# Designing a nanobody against a bacterial stress-response A/B barrel protein

A histidine sat at the centre of this site, its ring offering both a flat face for packing and nitrogens for hydrogen bonding. Around it lay a largely helical surface rich in glutamate and alanine. The target was a bacterial stress-response A/B barrel domain-containing protein, and the binder was a nanobody. All structures and binding effects described here were predicted by computation, and none was measured.

Target sequence: MIKHLVLFQFKEPKLKALDEAAAQLKALLGVVPSLRSMEVGVDFVKSERSMDLSLIATFDDEAGLEAYIHHPAHQEVATFIKAHALLSKACDYQF

Starting nanobody: EVQLVESGGGLVQPGGSLRLSCAASGRTSSIYSVGWFRQAPGQEREFVALIILSSGATDYSDSAKGRFTISRDNAKNTVYLQMNSLKPEDTGVYFCAARDRDSFFLSYWGQGTQVTVSS

Residues are numbered sequentially along each chain, without an antibody numbering scheme. The central histidine, target His70, initially met the binder's Ser33 in CDR1, Phe37 and Phe47 in the framework, Leu50 in CDR2 and Leu106 in CDR3. Every replacement was made in the binder, and each variant was built from and compared with the current lead, at first the starting design.

## 1. Phe104 to Ala and Phe105 to Asp

In CDR3, Phe104 rested against target Ala78 and Lys82, and Phe105 against Lys82. The variant and the current lead were predicted to bind about equally, so the lead stayed.

Ala104 only grazed target Ile69 and His74, while Asp105 grazed Ile69, Gln75 and Ala78. Binder Leu106 lost its contact with Gln75. The two rings apparently contributed little in this arrangement.

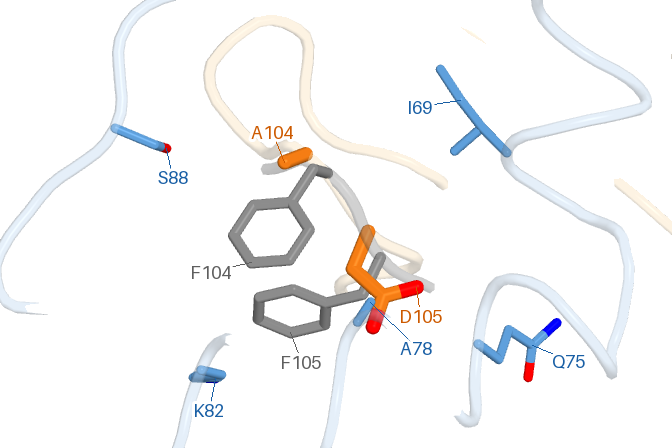
Phe104 to Ala and Phe105 to Asp near target Ile69, Gln75, Ala78 and Lys82, with old side chains gray, new ones orange and target residues blue. Dashes in these pictures mark polar contacts in a single prediction; the text follows the consensus of the predictions, so the two can differ.

## 2. Arg99 to Phe and Phe104 to Ile

Arg99, in CDR3, formed a salt bridge with target Glu66 and touched Ile69, while Phe104 lay against Ala78 and Lys82. The doubly replaced binder was predicted to grip the target more tightly and became the current lead.

Phe99 settled against target His70. Ile104 met Ile69, and its backbone hydrogen-bonded to Gln75. Binder Ser33, Phe47 and Leu50 let go of His70, while Phe47 gained Ala67 and His71, and Ile52 gained Ala63. Ring-to-ring and aliphatic packing may have outweighed the lost salt bridge, though neither replacement could be credited alone.

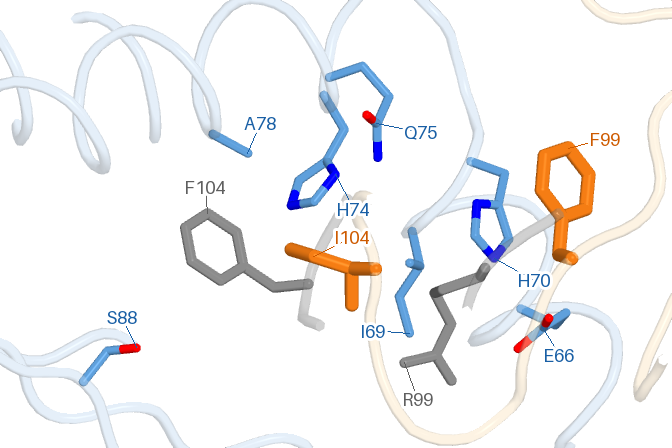
Arg99 to Phe and Phe104 to Ile near target Glu66, Ile69, His70 and Gln75.

## 3. Phe99 to Ile and Arg101 to Lys

Phe99 lay against target His70, and Arg101, also in CDR3, formed a salt bridge with Glu62. The predicted outcome was a large loss of binding.

The variant could not be placed reliably on the target. Isoleucine lacks a flat ring, and lysine keeps the charge but has less reach and fewer hydrogen-bond donors than arginine. Either difference could have mattered.

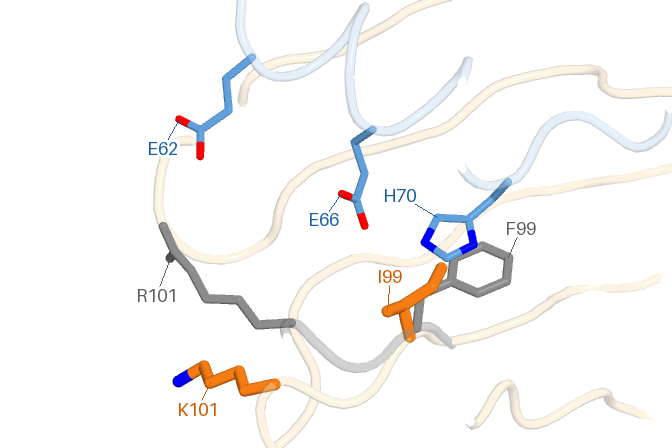
Phe99 to Ile and Arg101 to Lys, laid onto the earlier pose near target Glu62, Glu66 and His70.

## 4. Ser33 to Arg and Phe99 to Lys

Ser33 sat against target Glu66 and hydrogen-bonded to it, while Phe99 contacted His70. Predicted affinity fell sharply relative to the current lead.

No dependable binding mode emerged. Positive charges might seem suited to an acidic helix, but arginine may have crowded the serine's space, and lysine offered His70 no ring.

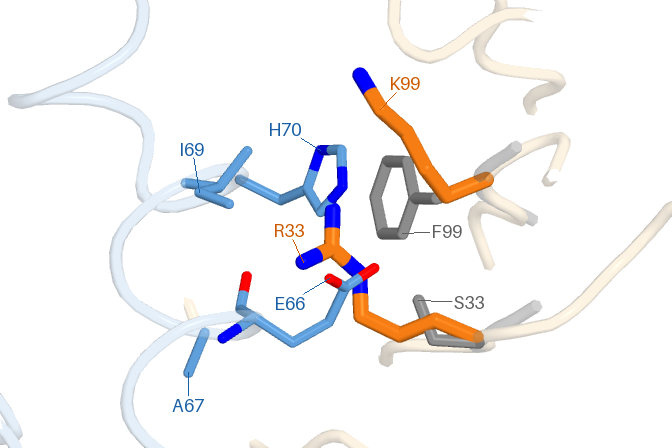
Ser33 to Arg and Phe99 to Lys, laid onto the earlier pose near target Glu66, Ala67, Ile69 and His70.

## 5. Leu50 to Tyr

Leu50, in CDR2, pressed against target Glu66 and Ala67. Compared with the current lead, the variant was expected to bind far more weakly.

Its position on the target was uncertain. Because this replacement stood alone, the loss belonged to Tyr50, whose long, rigid side chain probably could not fit so close to the helix.

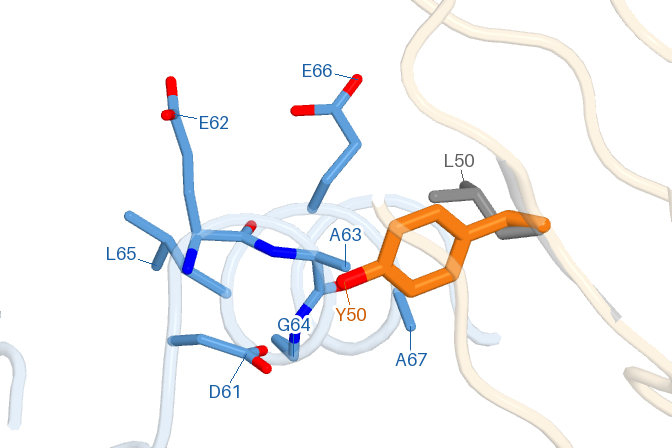
Leu50 to Tyr, laid onto the earlier pose beside target Asp61 through Ala67.

## 6. Ile52 to Tyr and Phe99 to Tyr

Ile52, in CDR2, spanned target Glu62, Ala63 and Glu66, and Phe99 met His70. The form with two new tyrosines had a much looser predicted grip.

It found no convincing placement. Extra bulk at 52 or an added hydroxyl at 99 could have disturbed the fit, but this variant could not separate them.

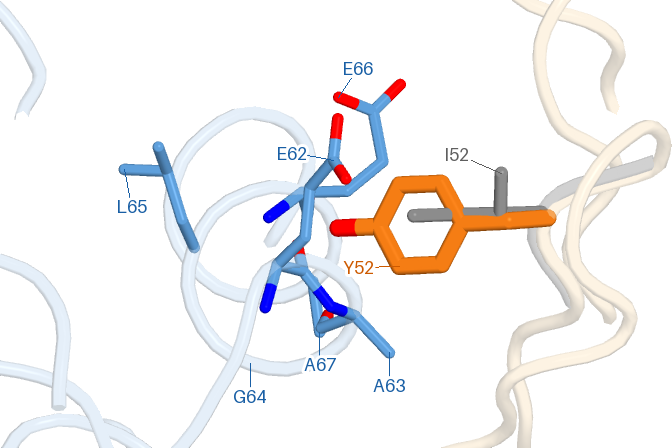
Ile52 to Tyr, laid onto the earlier pose beside target Glu62 through Ala67.

## 7. Arg101 to Ala

Arg101 was paired with target Glu62 in a salt bridge. Replacing it brought a large loss of computed binding.

Ala101 kept no stable contact with the target. This single replacement showed how much the lead depended on the arginine, most likely because its charge anchored CDR3 to the acidic end of the helix.

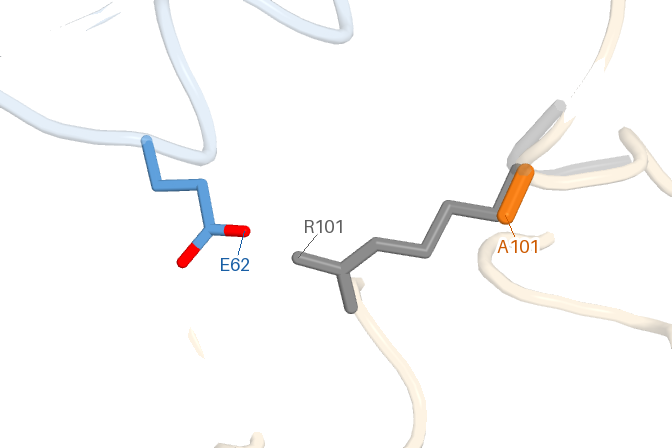
Arg101 to Ala beside target Glu62.

## 8. Asp59 to Asn and Phe99 to His

Asp59, in CDR2, lay over target Ala63, Gly64 and Ala67, and Phe99 against His70. Modelled affinity decreased steeply.

Asn59 kept the two alanines. His99 hydrogen-bonded to target Glu66 and touched Glu66, Ile69 and His70. Binder Ser33 regained its bond to His70, Ile104 reached Ala78 and Phe105 reached Thr79. However, the contacts of Phe37 with Pro72, Phe47 with His71 and Ile104 with Ile69 disappeared. The new polar bonds may have come at the expense of more useful packing.

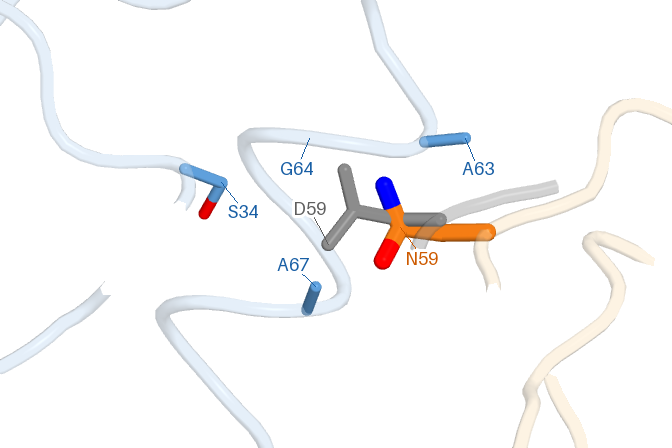
Asp59 to Asn near target Ser34, Ala63, Gly64 and Ala67.

## 9. Ile104 to Tyr

Ile104 touched target Ile69 and bonded to Gln75 through its backbone. Against the current lead, the variant was predicted to bind far more weakly.

No trustworthy complex was obtained. The starting design had accommodated phenylalanine here, but against Ala78 and Lys82. In the lead's arrangement, a tyrosine was probably too bulky for the spot beside Ile69.

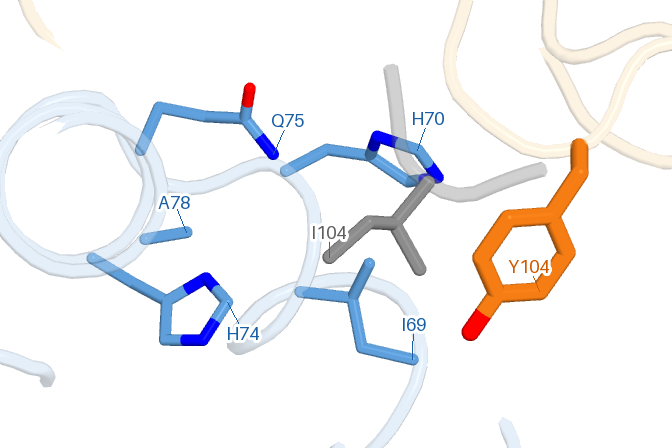
Ile104 to Tyr, laid onto the earlier pose near target Ile69, His70, His74, Gln75 and Ala78.

## 10. Tyr32 to Val and Ser33 to Gly

In CDR1, Tyr32 hydrogen-bonded to target Glu62 and leaned on Glu66, while Ser33 touched and hydrogen-bonded to Glu66. This form was predicted to hold the target much less tightly.

Its binding geometry remained unresolved. Together the replacements removed a ring and both hydroxyls, which plausibly left CDR1 little to offer the glutamates.

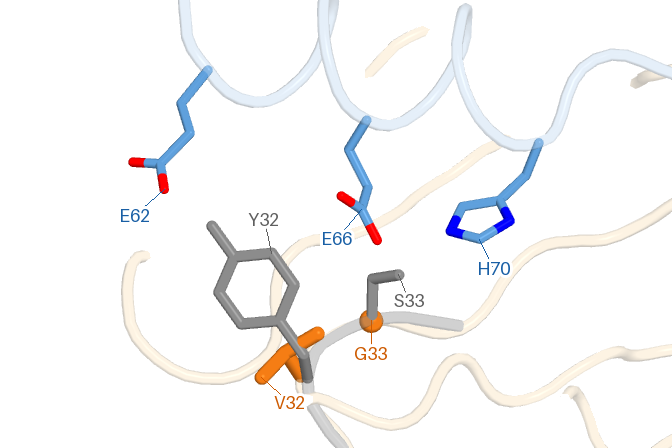
Tyr32 to Val and Ser33 to Gly, laid onto the earlier pose near target Glu62, Glu66 and His70.

## 11. Tyr32 to Met and Phe105 to His

Tyr32 engaged target Glu62 and Glu66, and Phe105 covered Ala78 and Lys82. The computed result was a large drop in binding.

Met32 touched both glutamates without a hydrogen bond, and His105 only brushed Lys82. Binder Ile104 lost its hold on both Ile69 and Gln75. A loosened CDR3 could explain the drop, as could the missing ring at 32.

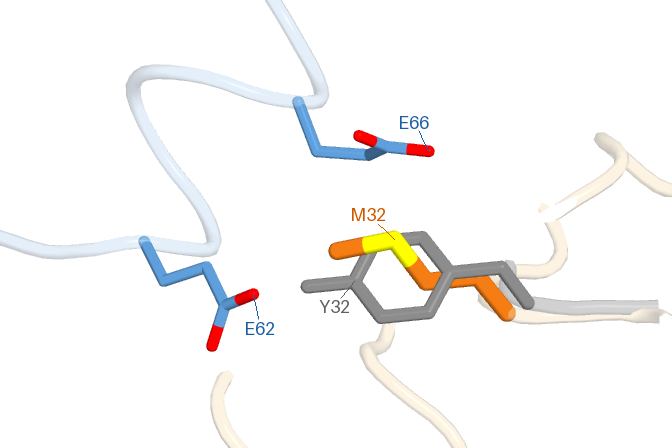
Tyr32 to Met beside target Glu62 and Glu66.

## 12. Ala57 to Gly and Ile104 to Tyr

Ala57, in CDR2, only skimmed target Ala63, whereas Ile104 engaged Ile69 and Gln75. Expected affinity declined sharply.

The variant could not be docked with confidence. Tyr104 alone had done the same in variant 9, so this result said little about Gly57.

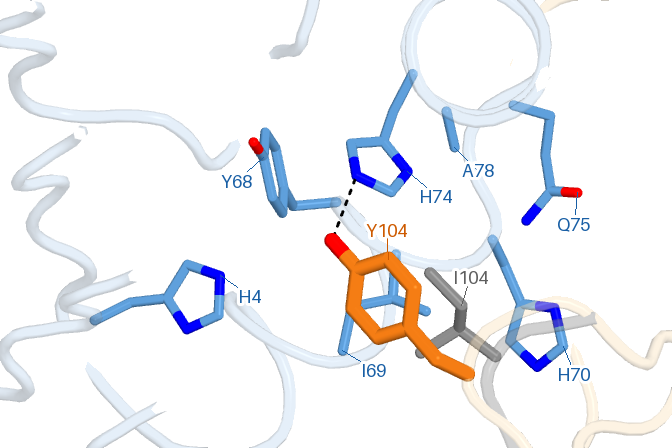
Ile104 to Tyr near target Tyr68, Ile69, His70, His74, Gln75 and Ala78.

## 13. Asp59 to Asn

Asp59 lay over target Ala63, Gly64 and Ala67. The variant was predicted to bind more tightly than the current lead and took its place.

Asn59 touched the same residues, so the contacts did not explain the gain. A neutral amide may be easier to bury than a carboxylate, especially near an acidic surface. The result also pointed to His99 as the source of the loss in variant 8.

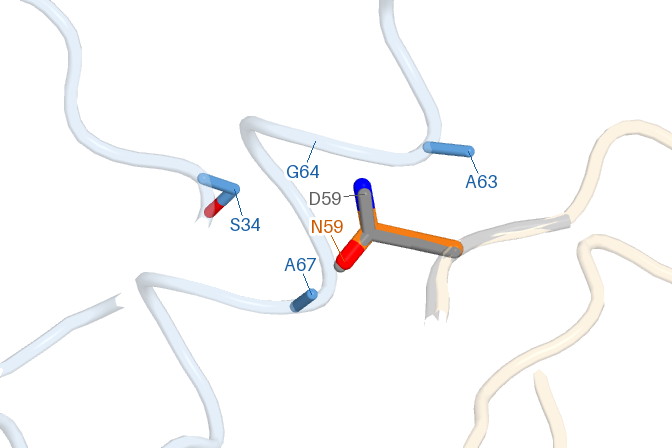
Asp59 to Asn beside target Ser34, Ala63, Gly64 and Ala67.

## 14. Asn59 to Asp and Phe99 to Tyr

Asn59 covered target Ala63, Gly64 and Ala67, and Phe99 met His70. This form's modelled grip was far weaker.

No reliable pose was found. Asp59 merely restored the previous lead's residue, which had supported a defined complex, so Tyr99 was the likelier cause. Its hydroxyl may have lacked room or a bonding partner.

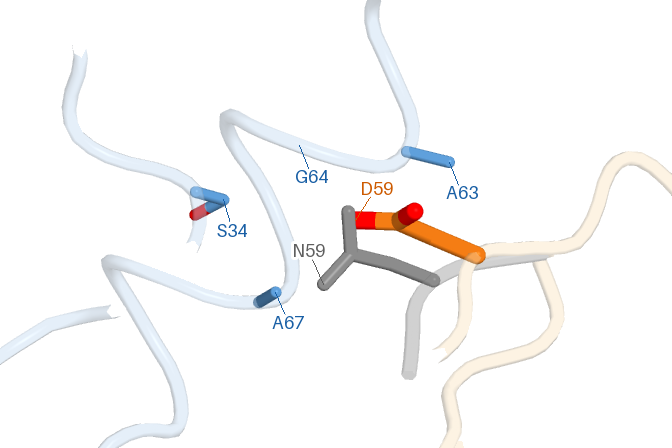
Asn59 to Asp near target Ser34, Ala63, Gly64 and Ala67.

## 15. Tyr32 to Phe and Ala57 to Gly

Tyr32 hydrogen-bonded to target Glu62 and leaned on Glu66, and Ala57 skimmed Ala63. The outcome was a predicted gain in binding, and the variant became the current lead.

Phe32 kept Glu66 but gave up the hydrogen bond, which was evidently dispensable here. Gly57 still only grazed Ala63, and binder Ile52 picked up contact with Glu66. The CDRs may have settled closer to the helix, but the credit could not be divided between the replacements.

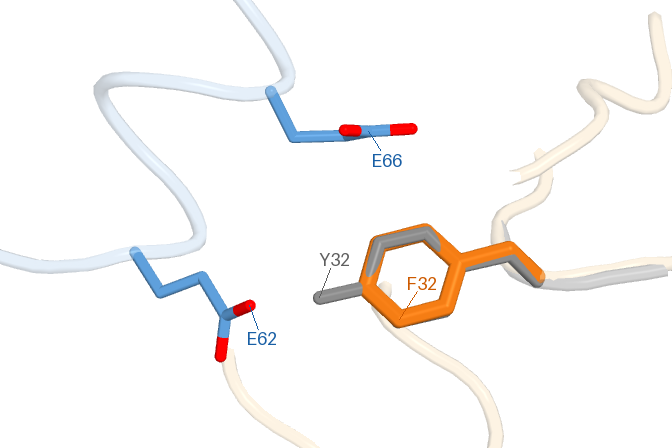
Tyr32 to Phe beside target Glu62 and Glu66.

## 16. Thr58 to Phe and Phe99 to Leu

Thr58, in CDR2, made marginal contact with target Ala63, and Phe99 lay against His70. Predicted affinity dropped steeply.

The variant had no well-defined position on the target. Leucine may have matched His70 less well than a ring, or the bulk of Phe58 may have disturbed CDR2.

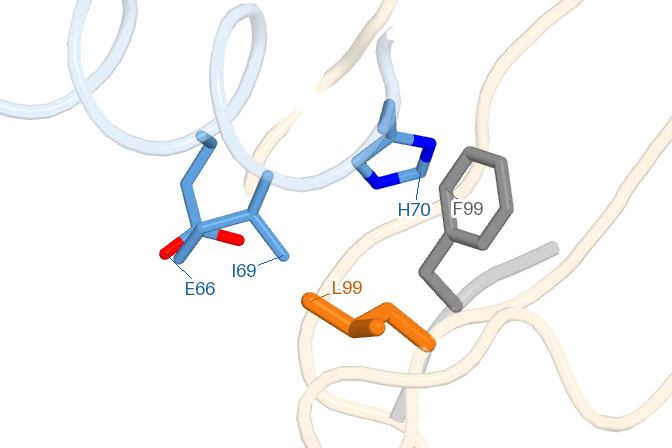
Phe99 to Leu near target Glu66, Ile69 and His70.

## What this target wants from a binder

The best design was variant 15, which carried Tyr32 to Phe, Ala57 to Gly, Asp59 to Asn, Arg99 to Phe and Phe104 to Ile. It was predicted to bind far better than the starting nanobody, with a confidently modelled interface.

Final nanobody: EVQLVESGGGLVQPGGSLRLSCAASGRTSSIFSVGWFRQAPGQEREFVALIILSSGGTNYSDSAKGRFTISRDNAKNTVYLQMNSLKPEDTGVYFCAAFDRDSIFLSYWGQGTQVTVSS

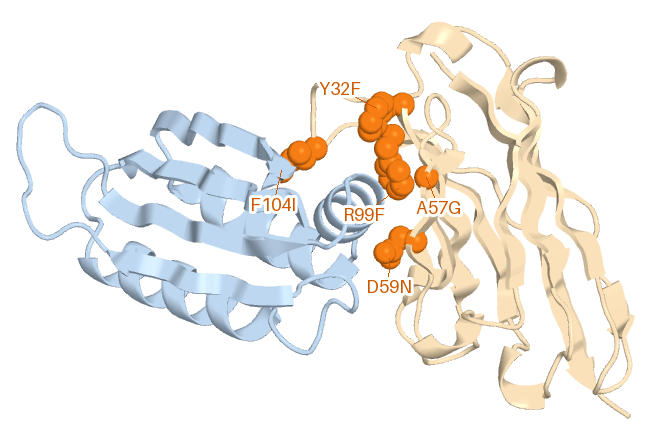
The whole final complex, with the target pale blue, the binder pale orange and side chains that differ from the start shown as orange spheres.

In CDR3, the predictions favored phenylalanine at 99 against target His70, arginine at 101 paired with Glu62, and a compact hydrophobic residue at 104 beside Ile69, its backbone bonded to Gln75. Phe105 covered Ala78 and Lys82.

Along the acidic helix, they favored a plain ring at binder position 32 and a small hydrogen-bonding serine at 33, both on target Glu66, with aliphatic Leu50 and Ile52 alongside. Neutral Asn59 suited the patch formed by Ala63, Gly64 and Ala67, and Gly57 arrived together with Phe32. In the framework, Phe37 met target Pro72, and Phe47 met Ala67 and His71. Binder Glu44 remained near the like charge of target Glu76, a possible repulsion that was never tested.

The predictions argued against tyrosine at 50, 99 or 104, histidine at 99, and removing Arg101. Every later departure from Phe99 fared much worse, although each came with a second replacement. Overall, they favored close-fitting, mostly uncharged side chains around one well-placed salt bridge.